# Reshaping a nanobody's interface with an Ignisphaera aggregans endonuclease

The starting design was a nanobody modelled against an endonuclease from Ignisphaera aggregans, with its CDR2 and CDR3 loops lying across the target's strands. Every structure here, and every judgment that a swap strengthened or weakened binding, came from computation rather than measurement.

Target sequence: MLYSESVIIERLTKKLLALGYDVYSNFKYMGLEFDVMAIEPSKELQRPLVHIFEVKVRAKSRIIDQIEKRLELADYLYVVVPYRLYPWILKKINNLVGVVIYKNDELFVFKTPIFIGNGHRLLTQITSR

Starting nanobody: QVQLVESGGGLVQAGGSLRLSCAASGYTSDIYAMGWFRQAPGKEREGVAAMNLDNGLTLYADSVKGRFTISRDKGKNTVYLQMDSLKPEDTATYYCAAMLRSGWLLGFTQWGQGTQVTVSS

Predicted structure:
Amino acid sequence: MLYSESVIIERLTKKLLALGYDVYSNFKYMGLEFDVMAIEPSKELQRPLVHIFEVKVRAKSRIIDQIEKRLELADYLYVVVPYRLYPWILKKINNLVGVVIYKNDELFVFKTPIFIGNGHRLLTQITSR
Amino acid sequence: QVQLVESGGGLVQAGGSLRLSCAASGYTSDIYAMGWFRQAPGKEREGVAAMNLDNGLTLYADSVKGRFTISRDKGKNTVYLQMDSLKPEDTATYYCAAMLRSGWLLGFTQWGQGTQVTVSS
Repeated sequence: MLYSESVIIERLTKKLLALGYDVYSNFKYMGLEFDVMAIEPSKELQRPLVHIFEVKVRAKSRIIDQIEKRLELADYLYVVVPYRLYPWILKKINNLVGVVIYKNDELFVFKTPIFIGNGHRLLTQITSR
Repeated sequence: QVQLVESGGGLVQAGGSLRLSCAASGYTSDIYAMGWFRQAPGKEREGVAAMNLDNGLTLYADSVKGRFTISRDKGKNTVYLQMDSLKPEDTATYYCAAMLRSGWLLGFTQWGQGTQVTVSS
């Protein structure tokens, strides 16, 4: 059975809520839709940190360009994929992007994201609701 | 804080077997998952196997499925990697790593020193 994006989005959302984050799904900004967004308080930046997760369930060559359009809008950016796309996805993504693996209803962050620092660009839209 | 110590690396002929061990110490109640990663010279570090320590769920890289097995000693904070049917392309430094509950978003952030595995033809 192929995993649907909506199943993975629901599982990721539940995990992040259980970890205590503020979570938004299917958020739209500037013509882009974001699958899952988590907001983390940060004393260091004196503003919240924006974590953006993009779920992809099929290995298409253009998947990486679509994910990378979000680099300008996140503090941390992740691709979330079924296990069968690993390690192919690792070889394709920007080095800054983290990799979350979905298998058997479990999620693992297999590649740690590197801080981008662009989340301020979305914060006004999130806080205004 | 968690410390990880690997052992069991060495030189082995193709087709042979090795068993790696990783002992965890320190604040081990914060460990969510443990896993094995490897890095060959000139290549990026890659995930080999991982285990969720709460429910025992495992995952493996495609290149090692059916040949490698991750397991744990339930009475100790030790995980193992049984490596069978070894190939020269398995030659790498193997690292034990841990993913902490408190840092779930950061993934595997606790690392051992690494142990060398060399597979000769």

Numbering runs sequentially along each chain, without an antibody scheme. Residues belong to the nanobody unless marked as the target's.

In CDR2, A50, L57 and L59 covered a patch around target F108 and F110, while N52 joined Y32 of CDR1 in hydrogen bonding to target E106. In CDR3, W104 leaned on the helix carrying target K15 and L19, and L105 nestled among target Y21, H51 and F53. The framework backbone added hydrogen bonds to target Y83 and Y86.

## The strand surface and the aromatic cluster

Trial 1 combined L57→I and L106→I, and was expected to reduce affinity sharply. L57 had rested against target N104, E106 and F108, and L106, in CDR3, against target T112. The variant could not be placed reliably. Isoleucine keeps leucine's hydrophobicity but branches nearer the backbone, so shape may have mattered at either site.

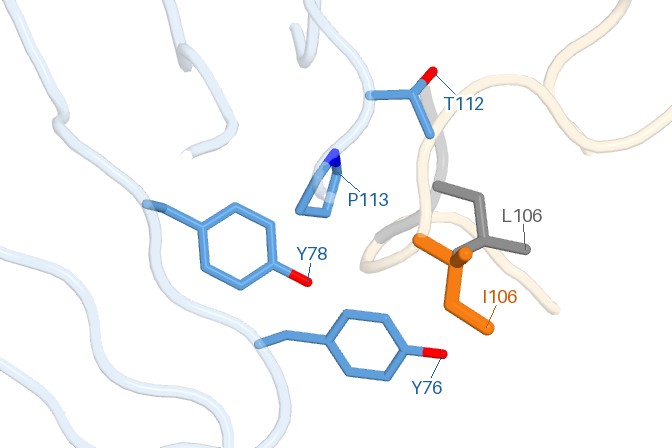
L106→I near target Y76, Y78 and T112, with the old side chain in gray, the new one in orange and target residues in blue. Only one of the repeated predictions is pictured each time, with dashes for its possible hydrogen bonds; the text goes by what most predictions agree on, which may be fewer bonds.

In trial 2, A33→L, N55→H and R101→L came out far behind in the prediction. A33, in CDR1, had touched target F108, whereas N55 in CDR2 and R101 in CDR3 only grazed target E106 and L19, respectively. No dependable binding geometry emerged, leaving the cause unresolved.

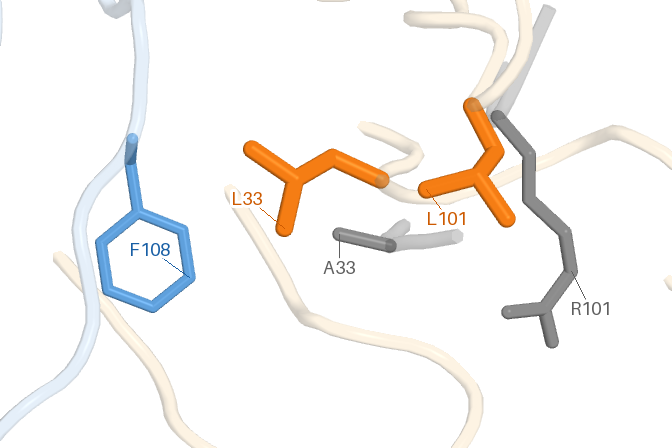
A33→L and R101→L, shown with target F108.

Trial 3 paired A33→Y with L105→F, and the predicted effect was strongly negative. Both swaps added rings, one beside target F108 and the other among target Y21, H51 and F53. Phenylalanine may have crowded the space that leucine filled, but the modelled complex was too uncertain to show this.

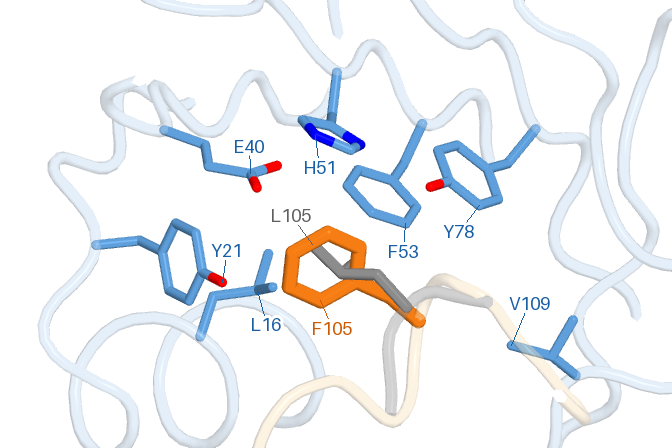
L105→F among target Y21, H51, F53 and Y78.

For trial 4, N52→K, R101→V and G107→I were computed to be highly unfavorable. N52 had bonded to target E106 and touched target F108, while G107 in CDR3 skimmed target V109 and T112. The new contacts were unclear. Glycine permits backbone shapes that other residues resist, so replacing it might have distorted the loop.

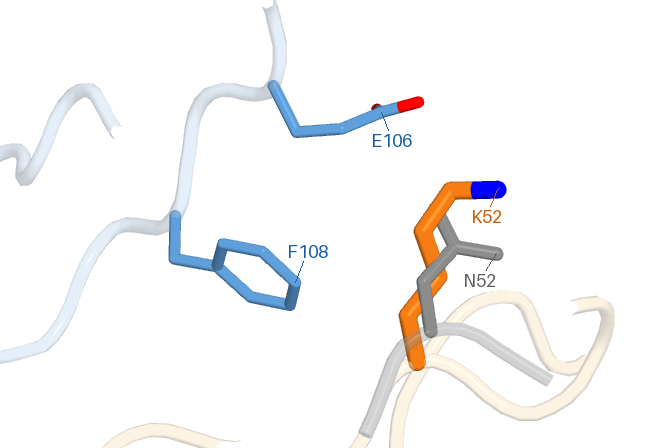
N52→K beside target E106 and F108.

With Y32→N and G107→F in trial 5, predicted binding was greatly reduced. Y32 had hydrogen bonded to target K15 and E106, which the shorter asparagine might not reach, and phenylalanine added bulk where there had been no side chain. Without a trustworthy pose, neither explanation could be checked.

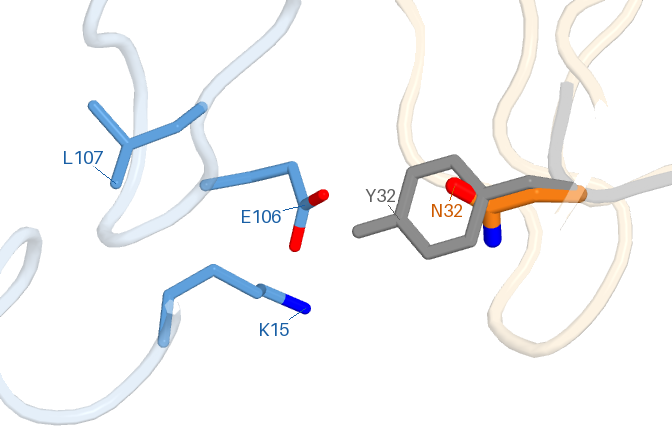
Y32→N near target K15, E106 and L107, with the variant laid onto the earlier design's pose.

Trial 6, Y32→D with L105→H, fell far behind in the prediction. Aspartate put a negative charge at a position that had faced acidic target E106, and histidine brought polarity to leucine's seat in the aromatic cluster. Either could have been costly, though the variant's placement was unresolved.

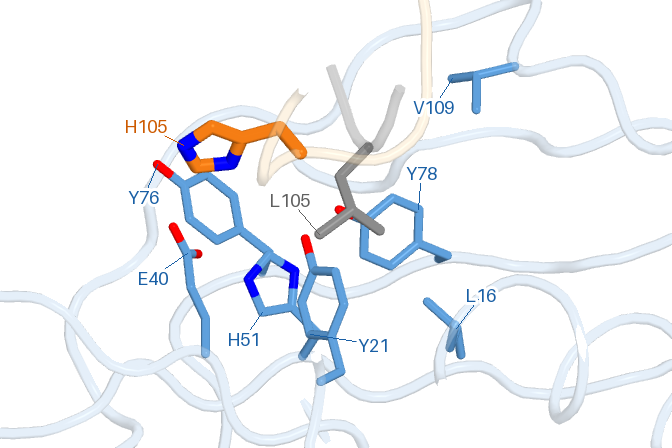
L105→H among target L16, Y21, H51 and Y78.

Trial 7 introduced Y32→Q, L105→E and G107→N, with a large negative predicted effect. No convincing complex emerged. Burying glutamate in leucine's place would plausibly cost favorable interactions with water, but the tyrosine ring beside target E106 and the flexible glycine were removed too. The starting nanobody remained the best design so far.

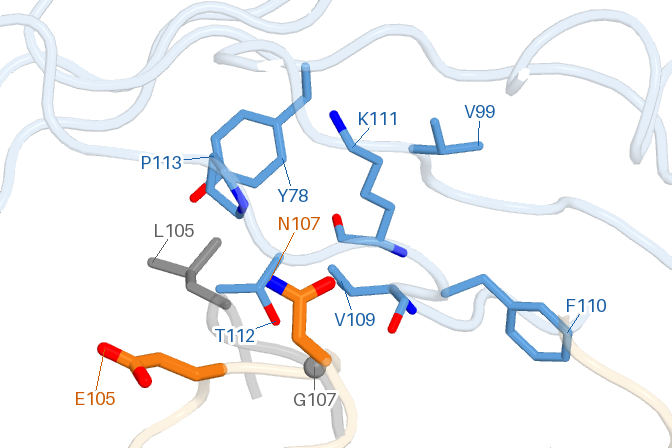
L105→E and G107→N near target Y78, V109 and T112, with the variant overlaid on the earlier design's pose.

## Around target E40 and E106

In trial 8, D54→N, L57→N and L106→R were expected to enhance affinity. R106 kept the backbone hydrogen bond to target T112, lay against target Y76 and formed a salt bridge with target E40. Arginine suits such a site because its long stem can pack while its charged tip reaches an acid.

N57 traded leucine's contacts with target N104 and F108 for a hydrogen bond to target E106. Position 54, in CDR2, had no lasting contact before or after. The new polar pairings probably helped, although their shares could not be separated. All three swaps were carried forward.

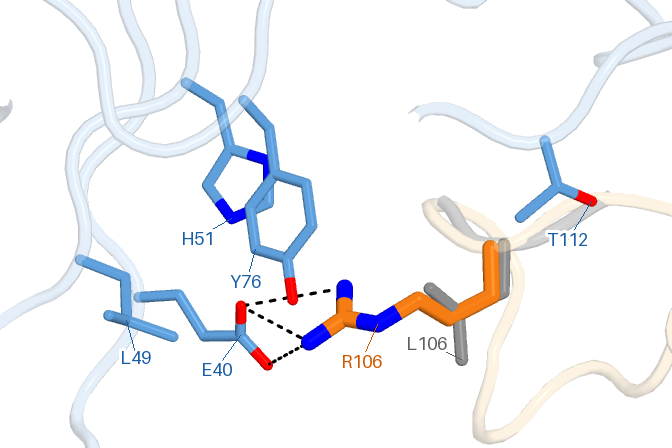
L106→R with target E40, Y76 and T112.

Trial 9 added N52→R and M99→N, and came out ahead of the best design so far in the prediction. R52 turned a hydrogen bond with target E106 into a salt bridge and still touched target F108, though it approached the positive charges of target R11 and K15.

In CDR3, N99 gave up methionine's contact with target V109, which nanobody F108 now reached. Y32 lost its bond to target E106, and L59 its contact with target Y83. The salt bridge may have outweighed these costs. Both swaps were kept.

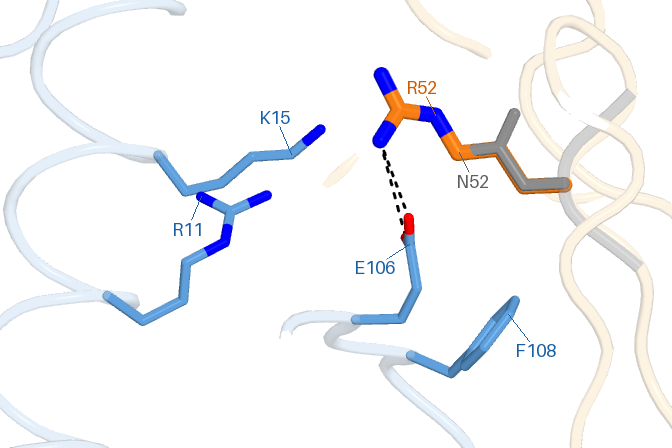
N52→R with target R11, K15, E106 and F108.

With A33→Y and W104→I in trial 10, predicted binding was improved. Where alanine had touched only target F108, Y33 spread across target E106, L107 and F108, hydrogen bonding to the glutamate and to the leucine's backbone. The smaller I104 retained target L19 but let go of target K15, L16, L107 and V109.

Elsewhere, R101 bonded to the backbone of target L19, R52 settled against target E106, and A61 against target Y83. Both swaps entered the best design so far. Since A33→Y had also appeared in trial 3, that earlier loss probably reflected L105→F or the different surrounding sequence.

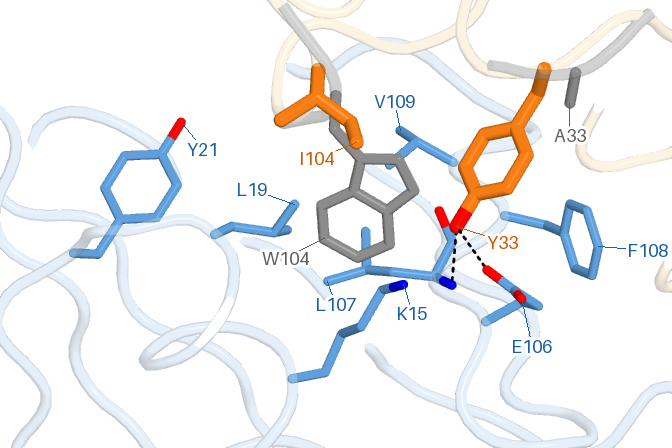
W104→I and A33→Y with target K15, L19, E106, L107 and F108.

## The patch around target F108 and F110

Trial 11 made the nanobody swaps A50→V and F108→I, which were computed to be very unfavorable. V50 touched target F108 and F110 just as alanine had. In CDR3, I108 gained a backbone hydrogen bond to target T112 but lost the ring's packing against target V109 and F110.

Y32 and Y33 also lost their bonds to target K15 and E106, respectively. New contacts, from Y33 to the backbone of target V109 and from L59 to target Y83, apparently did not compensate.

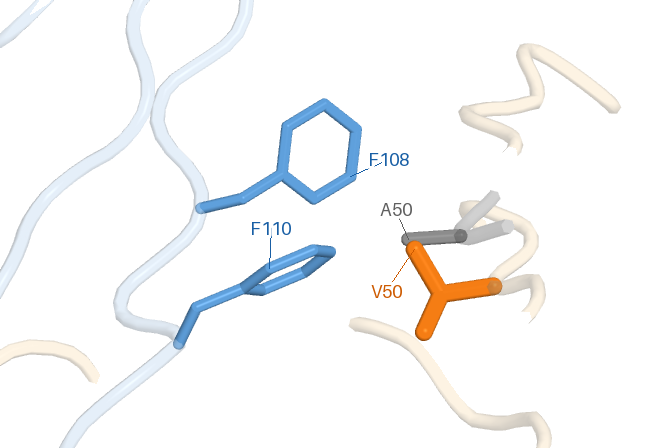
A50→V facing target F108 and F110.

In trial 12, Y33→E, N57→H and T58→N were expected to reduce affinity greatly. H57 preserved the bond to target E106, and position 58 stayed at the fringe of the interface. E33, however, only brushed the strand that tyrosine had covered, and Y32 lost its bond to target K15. Removing the tyrosine seemed the likeliest cause, although that swap was not tested alone.

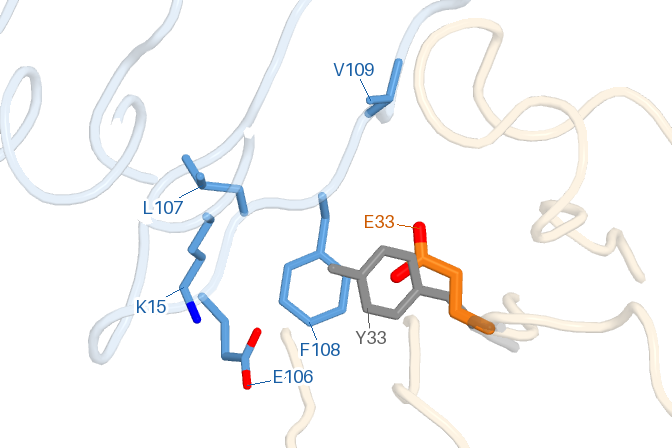
Y33→E beside target E106, L107, F108 and V109.

Trial 13 combined R52→K with L59→Y, and the predicted effect was severely negative. R52 had paired with target E106, while L59 had fitted against target I101, K103, F108 and F110. Lysine keeps the charge but lacks arginine's broad hydrogen-bonding tip, and tyrosine needs more room than leucine. The pose was too doubtful to distinguish these possibilities.

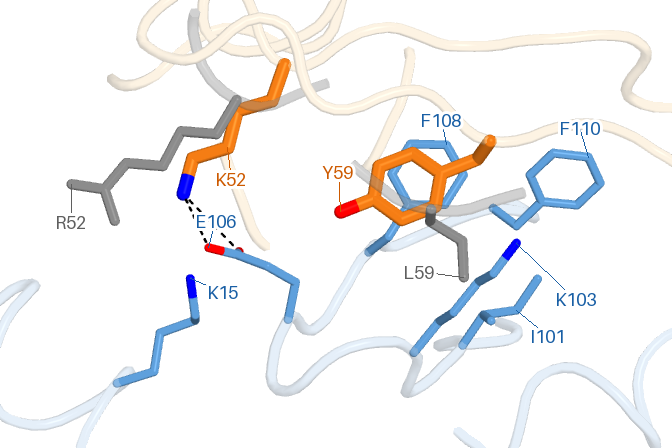
L59→Y and R52→K with target I101, K103, E106, F108 and F110.

Trial 14, Y33→E with R52→N, came out behind in the prediction. E33 still touched target F108 but lost tyrosine's hydrogen bonds and brought a negative charge near target E106. N52 offered that glutamate a hydrogen bond in place of a salt bridge, and R101 lost its bond to target L19. Together the swaps appeared to worsen the charge match.

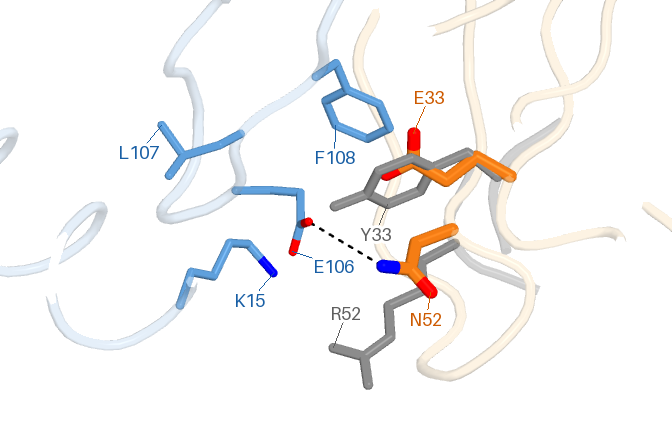
Y33→E and R52→N near target K15, E106 and F108.

## CDR3 and its surroundings

For trial 15, Y33→W, L105→G and G107→A were computed to be strongly unfavorable. Glycine removed the side chain that had sat among target L16, Y21, H51 and F53. Tryptophan lacked tyrosine's hydroxyl near target E106, and alanine may have restricted the loop. No reliable arrangement showed which mattered most.

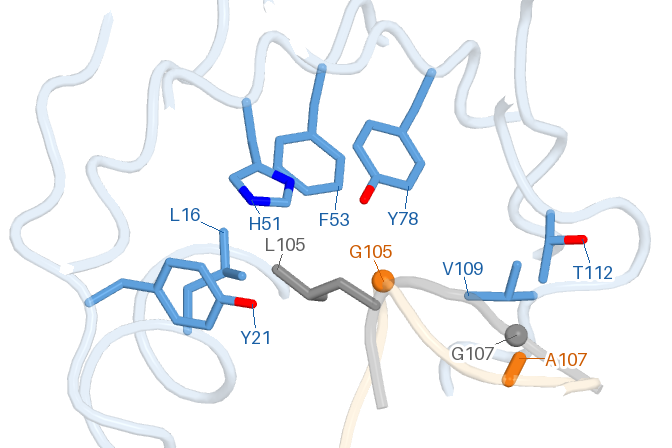
L105→G and G107→A with target Y21, H51, F53, V109 and T112.

After I104→M and G107→V in trial 16, predicted binding was much reduced. I104 had leaned on target L19, and G107 had made only glancing contact with target V109 and T112. The new interface was uncertain, but the result fitted the idea that position 107 needed glycine's small size or backbone freedom.

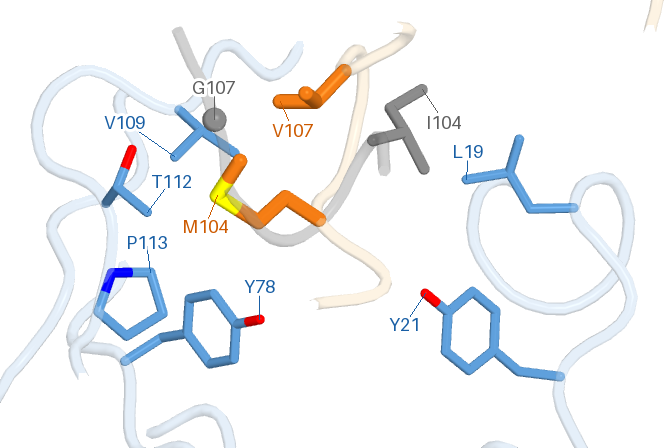
I104→M and G107→V near target L19, Y21, V109 and T112.

Trial 17 joined L59→M to L105→Y and trailed far behind in the prediction. Both leucines had occupied largely hydrophobic sites, by target F110 and F53 respectively. Flexible methionine or bulky tyrosine may have fitted less well, though the variant could not be positioned with confidence.

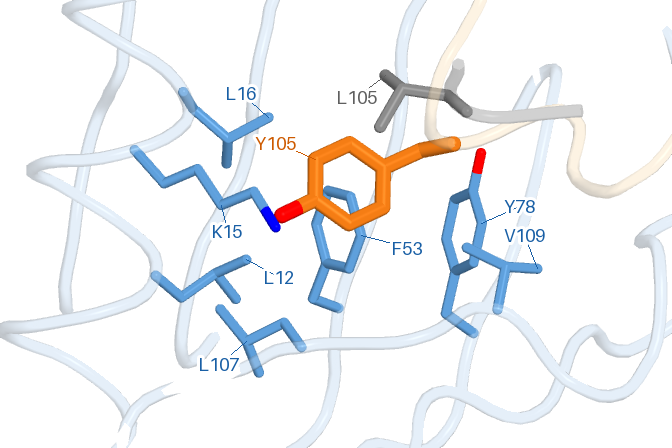
L105→Y among target L16, F53, Y78 and V109.

In trial 18, R106→F and T109→L were expected to reduce affinity substantially. Phenylalanine could reproduce neither arginine's salt bridge to target E40 nor its hydrogen bond to target Y76. T109, in CDR3, had no persistent target contact, so losing the arginine was the more obvious suspect, but no credible pose supported that inference.

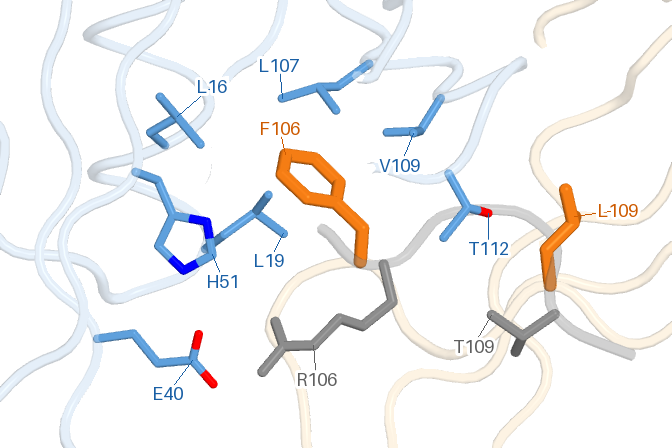
R106→F and T109→L with target L19, E40, H51 and T112, the variant superimposed on the earlier design's pose.

## The interface as a whole

The overall best was the design from trial 10, carrying A33→Y, N52→R, D54→N, L57→N, M99→N, W104→I and L106→R. It came out far ahead of the start in the prediction, with a confidently modelled interface.

Final nanobody: QVQLVESGGGLVQAGGSLRLSCAASGYTSDIYYMGWFRQAPGKEREGVAAMRLNNGNTLYADSVKGRFTISRDKGKNTVYLQMDSLKPEDTATYYCAANLRSGILRGFTQWGQGTQVTVSS

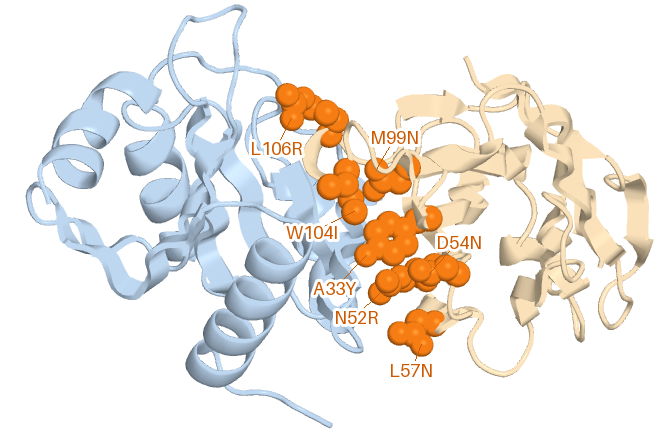
The whole final complex, with the target in pale blue, the nanobody in pale orange and side chains that differ from the start as orange spheres.

Because swaps always came in groups, the preferences at single positions remained inferences. The predictions favored polar partners for the target's glutamates. Tyrosine at 33, arginine at 52 and asparagines at 55 and 57 surrounded target E106, with Y32 bonding to target K15 nearby, while arginine at 106 reached target E40.

They also favored closely fitting hydrophobic side chains: A50, L59 and nanobody F108 over the strand holding target F108 to F110, and leucine at 105 in the aromatic cluster. Position 104 could accommodate a smaller side chain than tryptophan against target L19.

Combinations that put glutamate at 33 or lysine at 52, or that replaced Y32, L59, L105, R106 or nanobody F108, were disfavored. So was every variant that replaced G107, suggesting that the predictions favored glycine there despite how little of the target it touched.